Researcher: The target is a ParE-like toxin domain-containing protein from Enterobacterales, and the binder is a nanobody.

Target sequence: MLIVTSHANENVINRSFSMLSEYYDGKKVYQVIKPKHYLSIHVSLRWRLLSKDKGHRWVLMTHERYNKQIKF

Starting nanobody: EVQLVESGGGLVQPGGSLRLSCAASGFTSRILSDGWFRQAPGQEREFVAAISWKGGTTDYSDSAEGRFTISRDNAKNTVYLQMNSLKPEDTGVYFCARLERPSDGPPLDVWGQGTQVTVSS

Where do they meet?

Modeller: The site spans target loops K27 to Y30 and V43 to R46, plus nearby strands and helices. The nanobody covers it with CDR3, CDR2 and framework residues, numbered sequentially rather than by an antibody scheme. Every structure and outcome here reflects a model's prediction of the interface, not a laboratory measurement. Each variant is built on and compared with the incumbent, the best design so far.

Researcher: What does L99W do, in CDR3?

Modeller: L99 rests against target S44 and L45. With tryptophan the variant ranks far worse, and the model cannot place the nanobody reliably. The large ring probably does not fit.

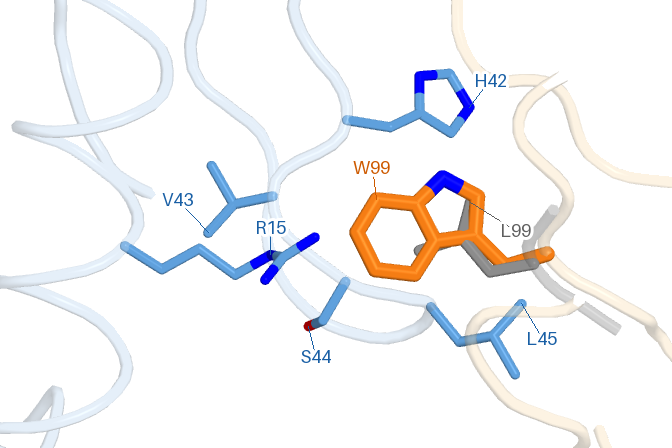
L99W near target R15 and H42 to L45, with the old side chain gray, the new one orange and target residues blue. The close-ups each come from a single predicted structure, whose polar contacts are dashed; the text goes by what most predictions agree on, which may be fewer bonds.

Researcher: And P106R together with D109V?

Modeller: In CDR3, P106 lies against target V29, Y30 and Q31, while D109 hydrogen-bonds to target H42 and forms a salt bridge with R48. By the model, this variant is far less likely to bind. No dependable pose emerges, and the pair alone cannot tell us which mutation is responsible.

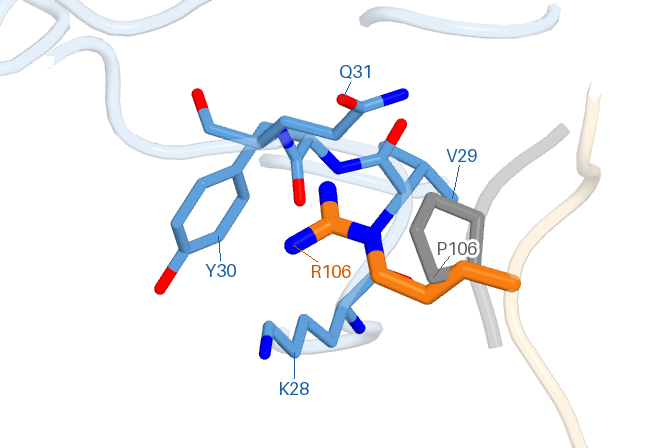
P106R, overlaid on the earlier design's pose, beside target K28 to Q31.

Researcher: What about R101K?

Modeller: R101, also in CDR3, forms a salt bridge with target E22. Lysine ranks far worse. It keeps the charge but holds no stable contact, so arginine's reach and forked hydrogen-bonding tip seem to matter.

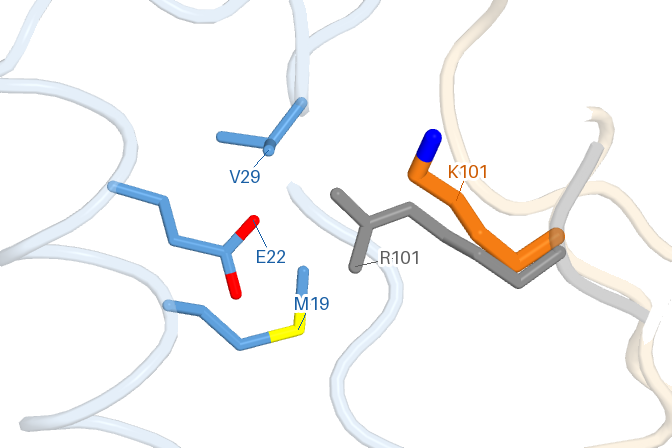
R101K with target M19, E22 and V29.

Researcher: How do D34E and L99G fare together?

Modeller: D34 in CDR1 only grazes target L45, whereas L99 sits against both S44 and L45. The pair ranks far worse, with no reliable placement. Losing leucine's hydrophobic side chain is a plausible cause, though the two effects are not separated.

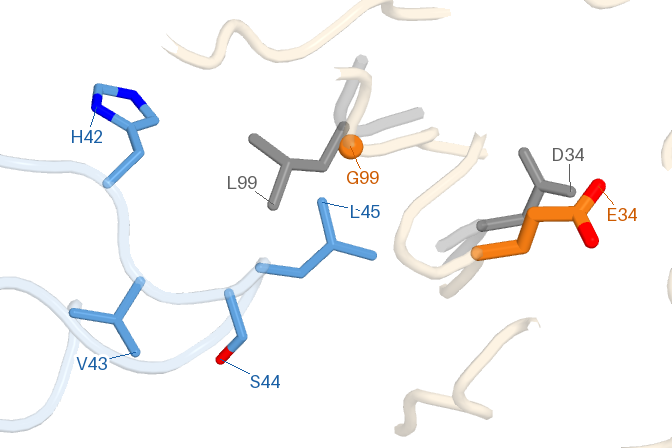
L99G and D34E beside target H42 to L45.

Researcher: What happens with P107T?

Modeller: P107 in CDR3 touches target M19, and its backbone hydrogen-bonds to target Q31. Threonine makes binding less likely, by the model. It keeps that bond and adds one to the backbone of target H42, but loses M19, which may outweigh the gain.

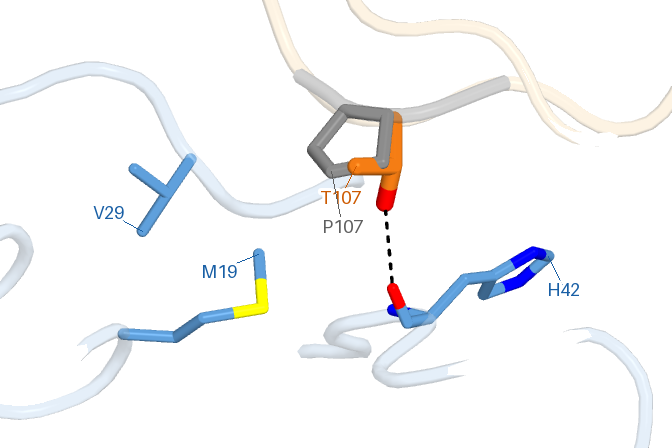
P107T with target M19, V29 and H42.

Researcher: And D59Y, in CDR2?

Modeller: D59 makes a salt bridge with target R46. The variant ranks far worse and has no trustworthy pose. Tyrosine is neutral and bulky, so lost charge pairing or crowding could be responsible.

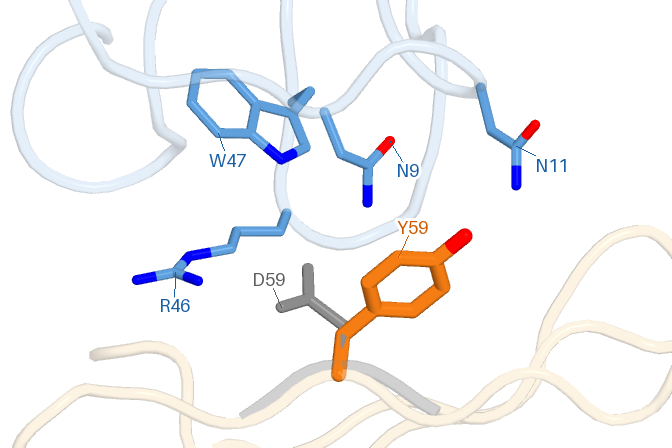
D59Y, overlaid on the earlier design's pose, near target N9, N11, R46 and W47.

Researcher: How about P106V?

Modeller: This replaces the proline lying on target V29, Y30 and Q31, and it ranks worse. Valine touches the same residues, so the contacts do not explain the drop. Proline's rigidity may help shape the loop.

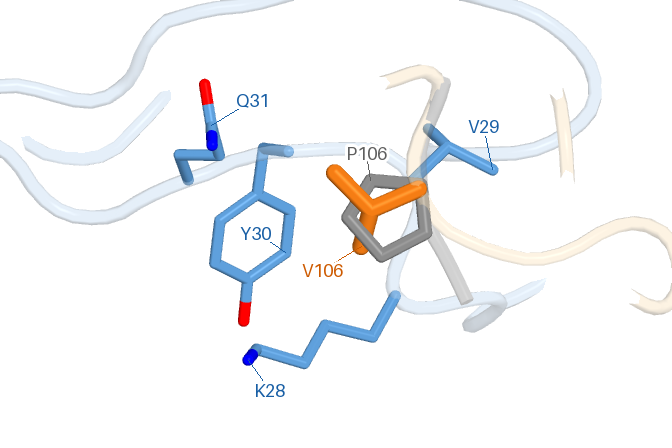
P106V beside target K28 to Q31.

Researcher: What comes of D109E?

Modeller: The aspartate bonds with target H42 and R48, and lengthening it leaves the ranking about the same, so the incumbent stays. Glutamate keeps the R48 salt bridge and leans on H42, as binder L99 now does, while framework contacts with target E64 disappear. Either acid appears acceptable.

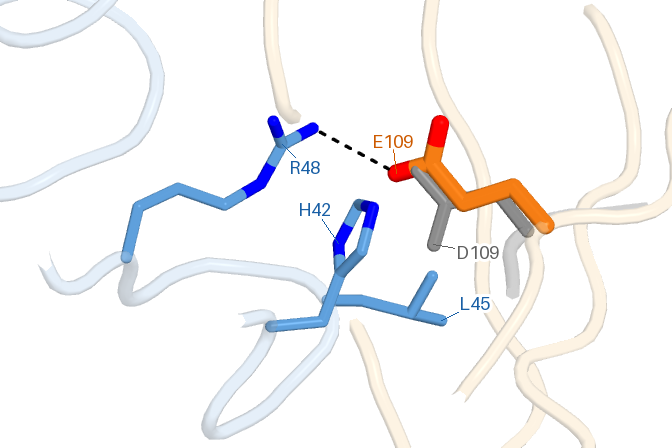
D109E with target H42, L45 and R48.

Researcher: And P106R by itself?

Modeller: Without the proline against target V29 to Q31, the variant ranks worse. Arginine touches V29 and hydrogen-bonds to Q31 but misses Y30, and binder P107 loses its backbone bond to Q31, again suggesting altered loop shape. The drop is smaller than with D109V included, so that valine probably added to the damage there.

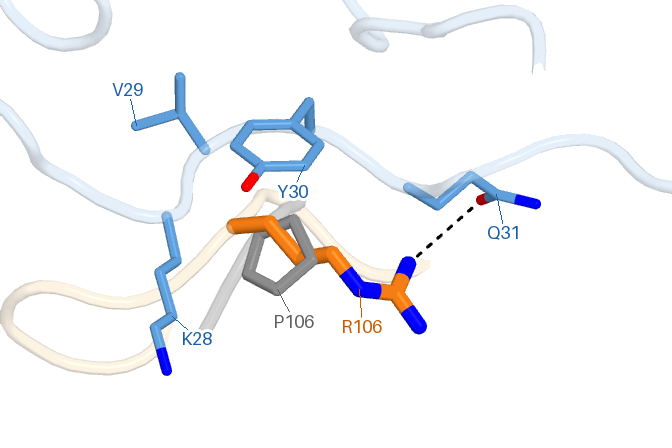
P106R beside target K28 to Q31.

Researcher: What does P107Q give?

Modeller: Proline here offers contact with target M19 and a backbone bond to Q31. The glutamine variant is more likely to bind, by the model, and becomes the incumbent. It keeps M19 and hydrogen-bonds to the backbone of target H42 and V43, although binder A50 lets go of target L45 and binder P106 of target Y30. Unlike threonine, glutamine seems long enough to reach that backbone while still touching M19.

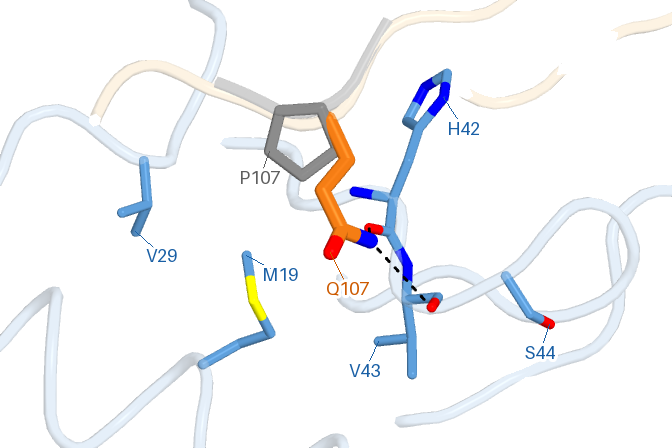
P107Q with target M19, V29 and H42 to S44.

Researcher: Suppose D34E is combined with Q107P.

Modeller: D34 brushes target L45, and Q107 links target M19 with the H42 and V43 backbone. The combination ranks worse. E34 still hardly meets L45, while proline regains the bond to target Q31 but gives up glutamine's bonds. Undoing the previous mutation is probably explanation enough.

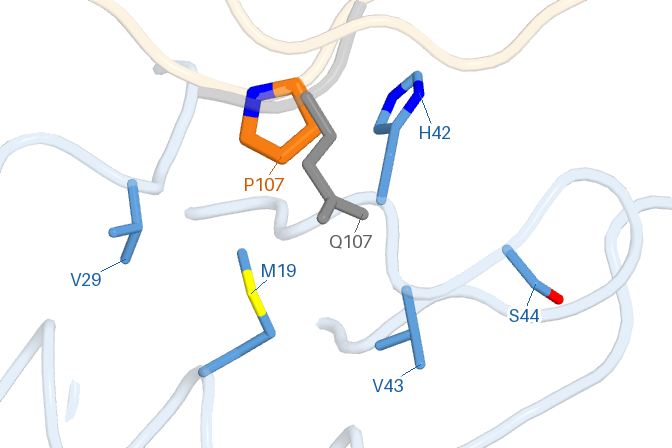
Q107P with target M19, V29 and H42 to S44.

Researcher: What about D59R?

Modeller: This reverses the charge of the aspartate paired with target R46. The model finds binding far less likely and settles on no pose. The two arginines would presumably repel, and taken with tyrosine, this suggests the position needs its acid.

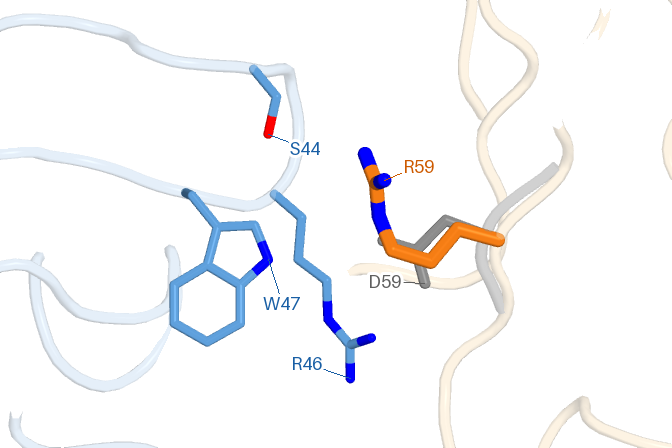
D59R, overlaid on the earlier design's pose, near target S44, R46 and W47.

Researcher: And S33E, in CDR1?

Modeller: S33 scarcely reaches target L45. Glutamate ranks better and is carried forward. It forms a salt bridge with target R15, lies against S44 and L45, and hydrogen-bonds to the L45 backbone, while binder A97 gains contact with L45. Added length and negative charge probably let it reach partners that serine cannot.

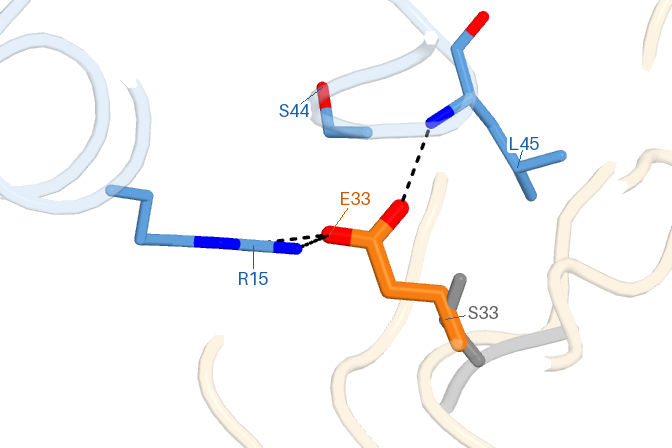
S33E with target R15, S44 and L45.

Researcher: How does K54S with D109I compare?

Modeller: K54 in CDR2 has no lasting target contact, and D109 bonds with target H42 and R48. This pair ranks better, and both mutations join the incumbent. S54 makes no lasting contact either. Isoleucine trades the polar bonds for packing against target H42 and L45, and binder Q107 gains a backbone bond to H42. That packing is the likelier cause, but neither mutation is isolated.

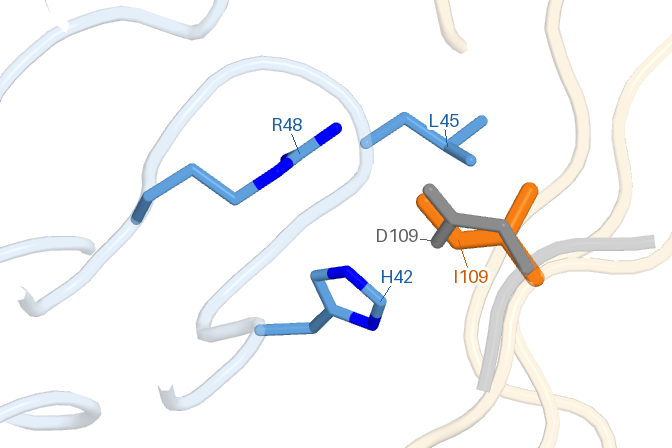
D109I with target H42, L45 and R48.

Researcher: Then what does I109L do?

Modeller: Isoleucine sits against both target H42 and L45, and its isomer ranks far worse. Leucine keeps only H42, binder A97 loses target L45, and Q107 loses its bonds to target H42, which binder L99 now touches. Moving the branch point apparently unsettles the neighbouring residues.

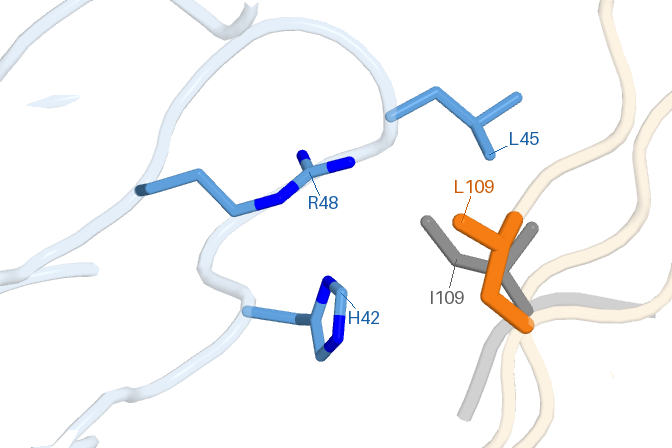
I109L with target H42, L45 and R48.

Researcher: And L99H with P106F?

Modeller: L99 covers target S44 and L45, and P106 covers target V29 and Q31. By the model, binding becomes far less likely. Histidine shifts to target H42 and L45, phenylalanine merely skims target K28, and binder E33 loses its salt bridge to target R15. The rings may displace CDR3, though their separate effects are unknown.

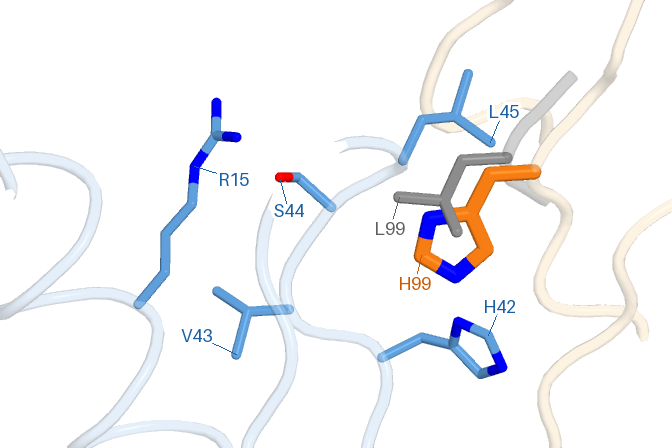
L99H near target R15 and H42 to L45.

Researcher: What about I109T?

Modeller: Exchanging the isoleucine on target H42 and L45 leaves the ranking essentially level, so the incumbent keeps I109. Threonine hydrogen-bonds to H42 and still touches L45, though binder Q107 loses the bond from its own backbone to H42. Like isoleucine, it branches at the beta carbon, which may preserve the fit.

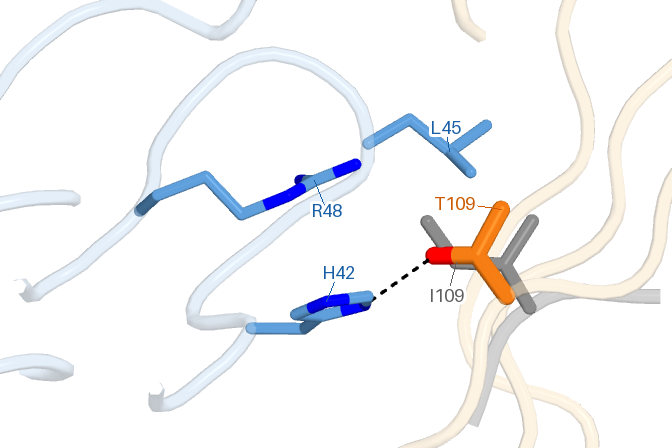
I109T with target H42, L45 and R48.

Researcher: And I109N?

Modeller: Against the same isoleucine, with its H42 and L45 contacts, asparagine ranks worse. It only brushes those target residues, and binder Q107 again loses that backbone bond. Polarity without beta branching seems a poor substitute for packing.

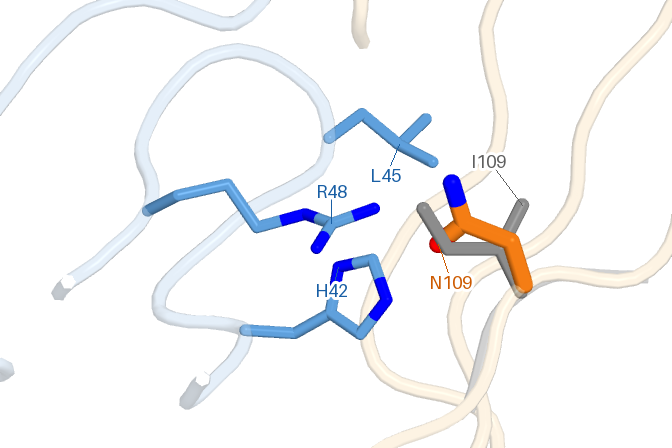
I109N with target H42, L45 and R48.

Researcher: Which design is best overall?

Modeller: The one carrying S33E, K54S, P107Q and D109I. It ranks far better than the start, and its interface is predicted with confidence.

Final sequence: EVQLVESGGGLVQPGGSLRLSCAASGFTSRILEDGWFRQAPGQEREFVAAISWSGGTTDYSDSAEGRFTISRDNAKNTVYLQMNSLKPEDTGVYFCARLERPSDGPQLIVWGQGTQVTVSS

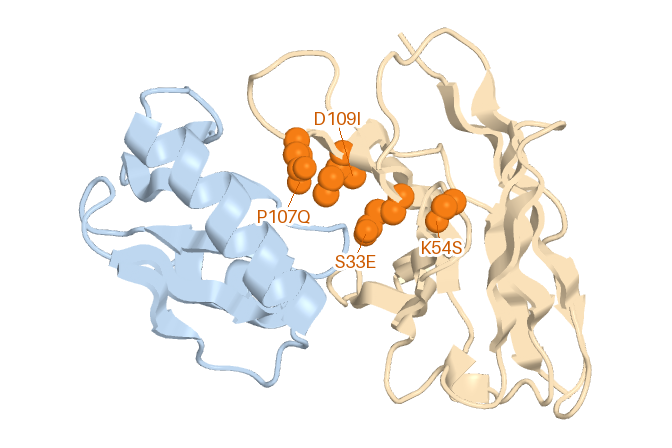
The final complex, with the target pale blue, the binder pale orange and side chains that differ from the start as orange spheres.

Researcher: So what does this target want from a binder?

Modeller: The predictions favor close packing around target L45, supplied by binder F37, A97, L99 and I109. Position 109 does well with isoleucine or threonine, though branching is no guarantee, since valine appears only in a poorly ranked pair. Glutamine suits 107, touching target M19 while bonding to the H42 and V43 backbone, and proline suits 106, against target V29 and Q31.

Around that core they favor matched charges: binder E33 with target R15, D59 with target R46, R101 with target E22, and framework E44, never varied here, with target K71. They argue against rings or glycine at 99, although histidine and glycine appear only in pairs. They also disfavor removing the acid at 59, replacing the proline at 106, threonine at 107 and asparagine at 109. Even lysine at 101 and leucine at 109 are predicted to be costly, so keeping charge or hydrophobicity is not enough without the matching shape.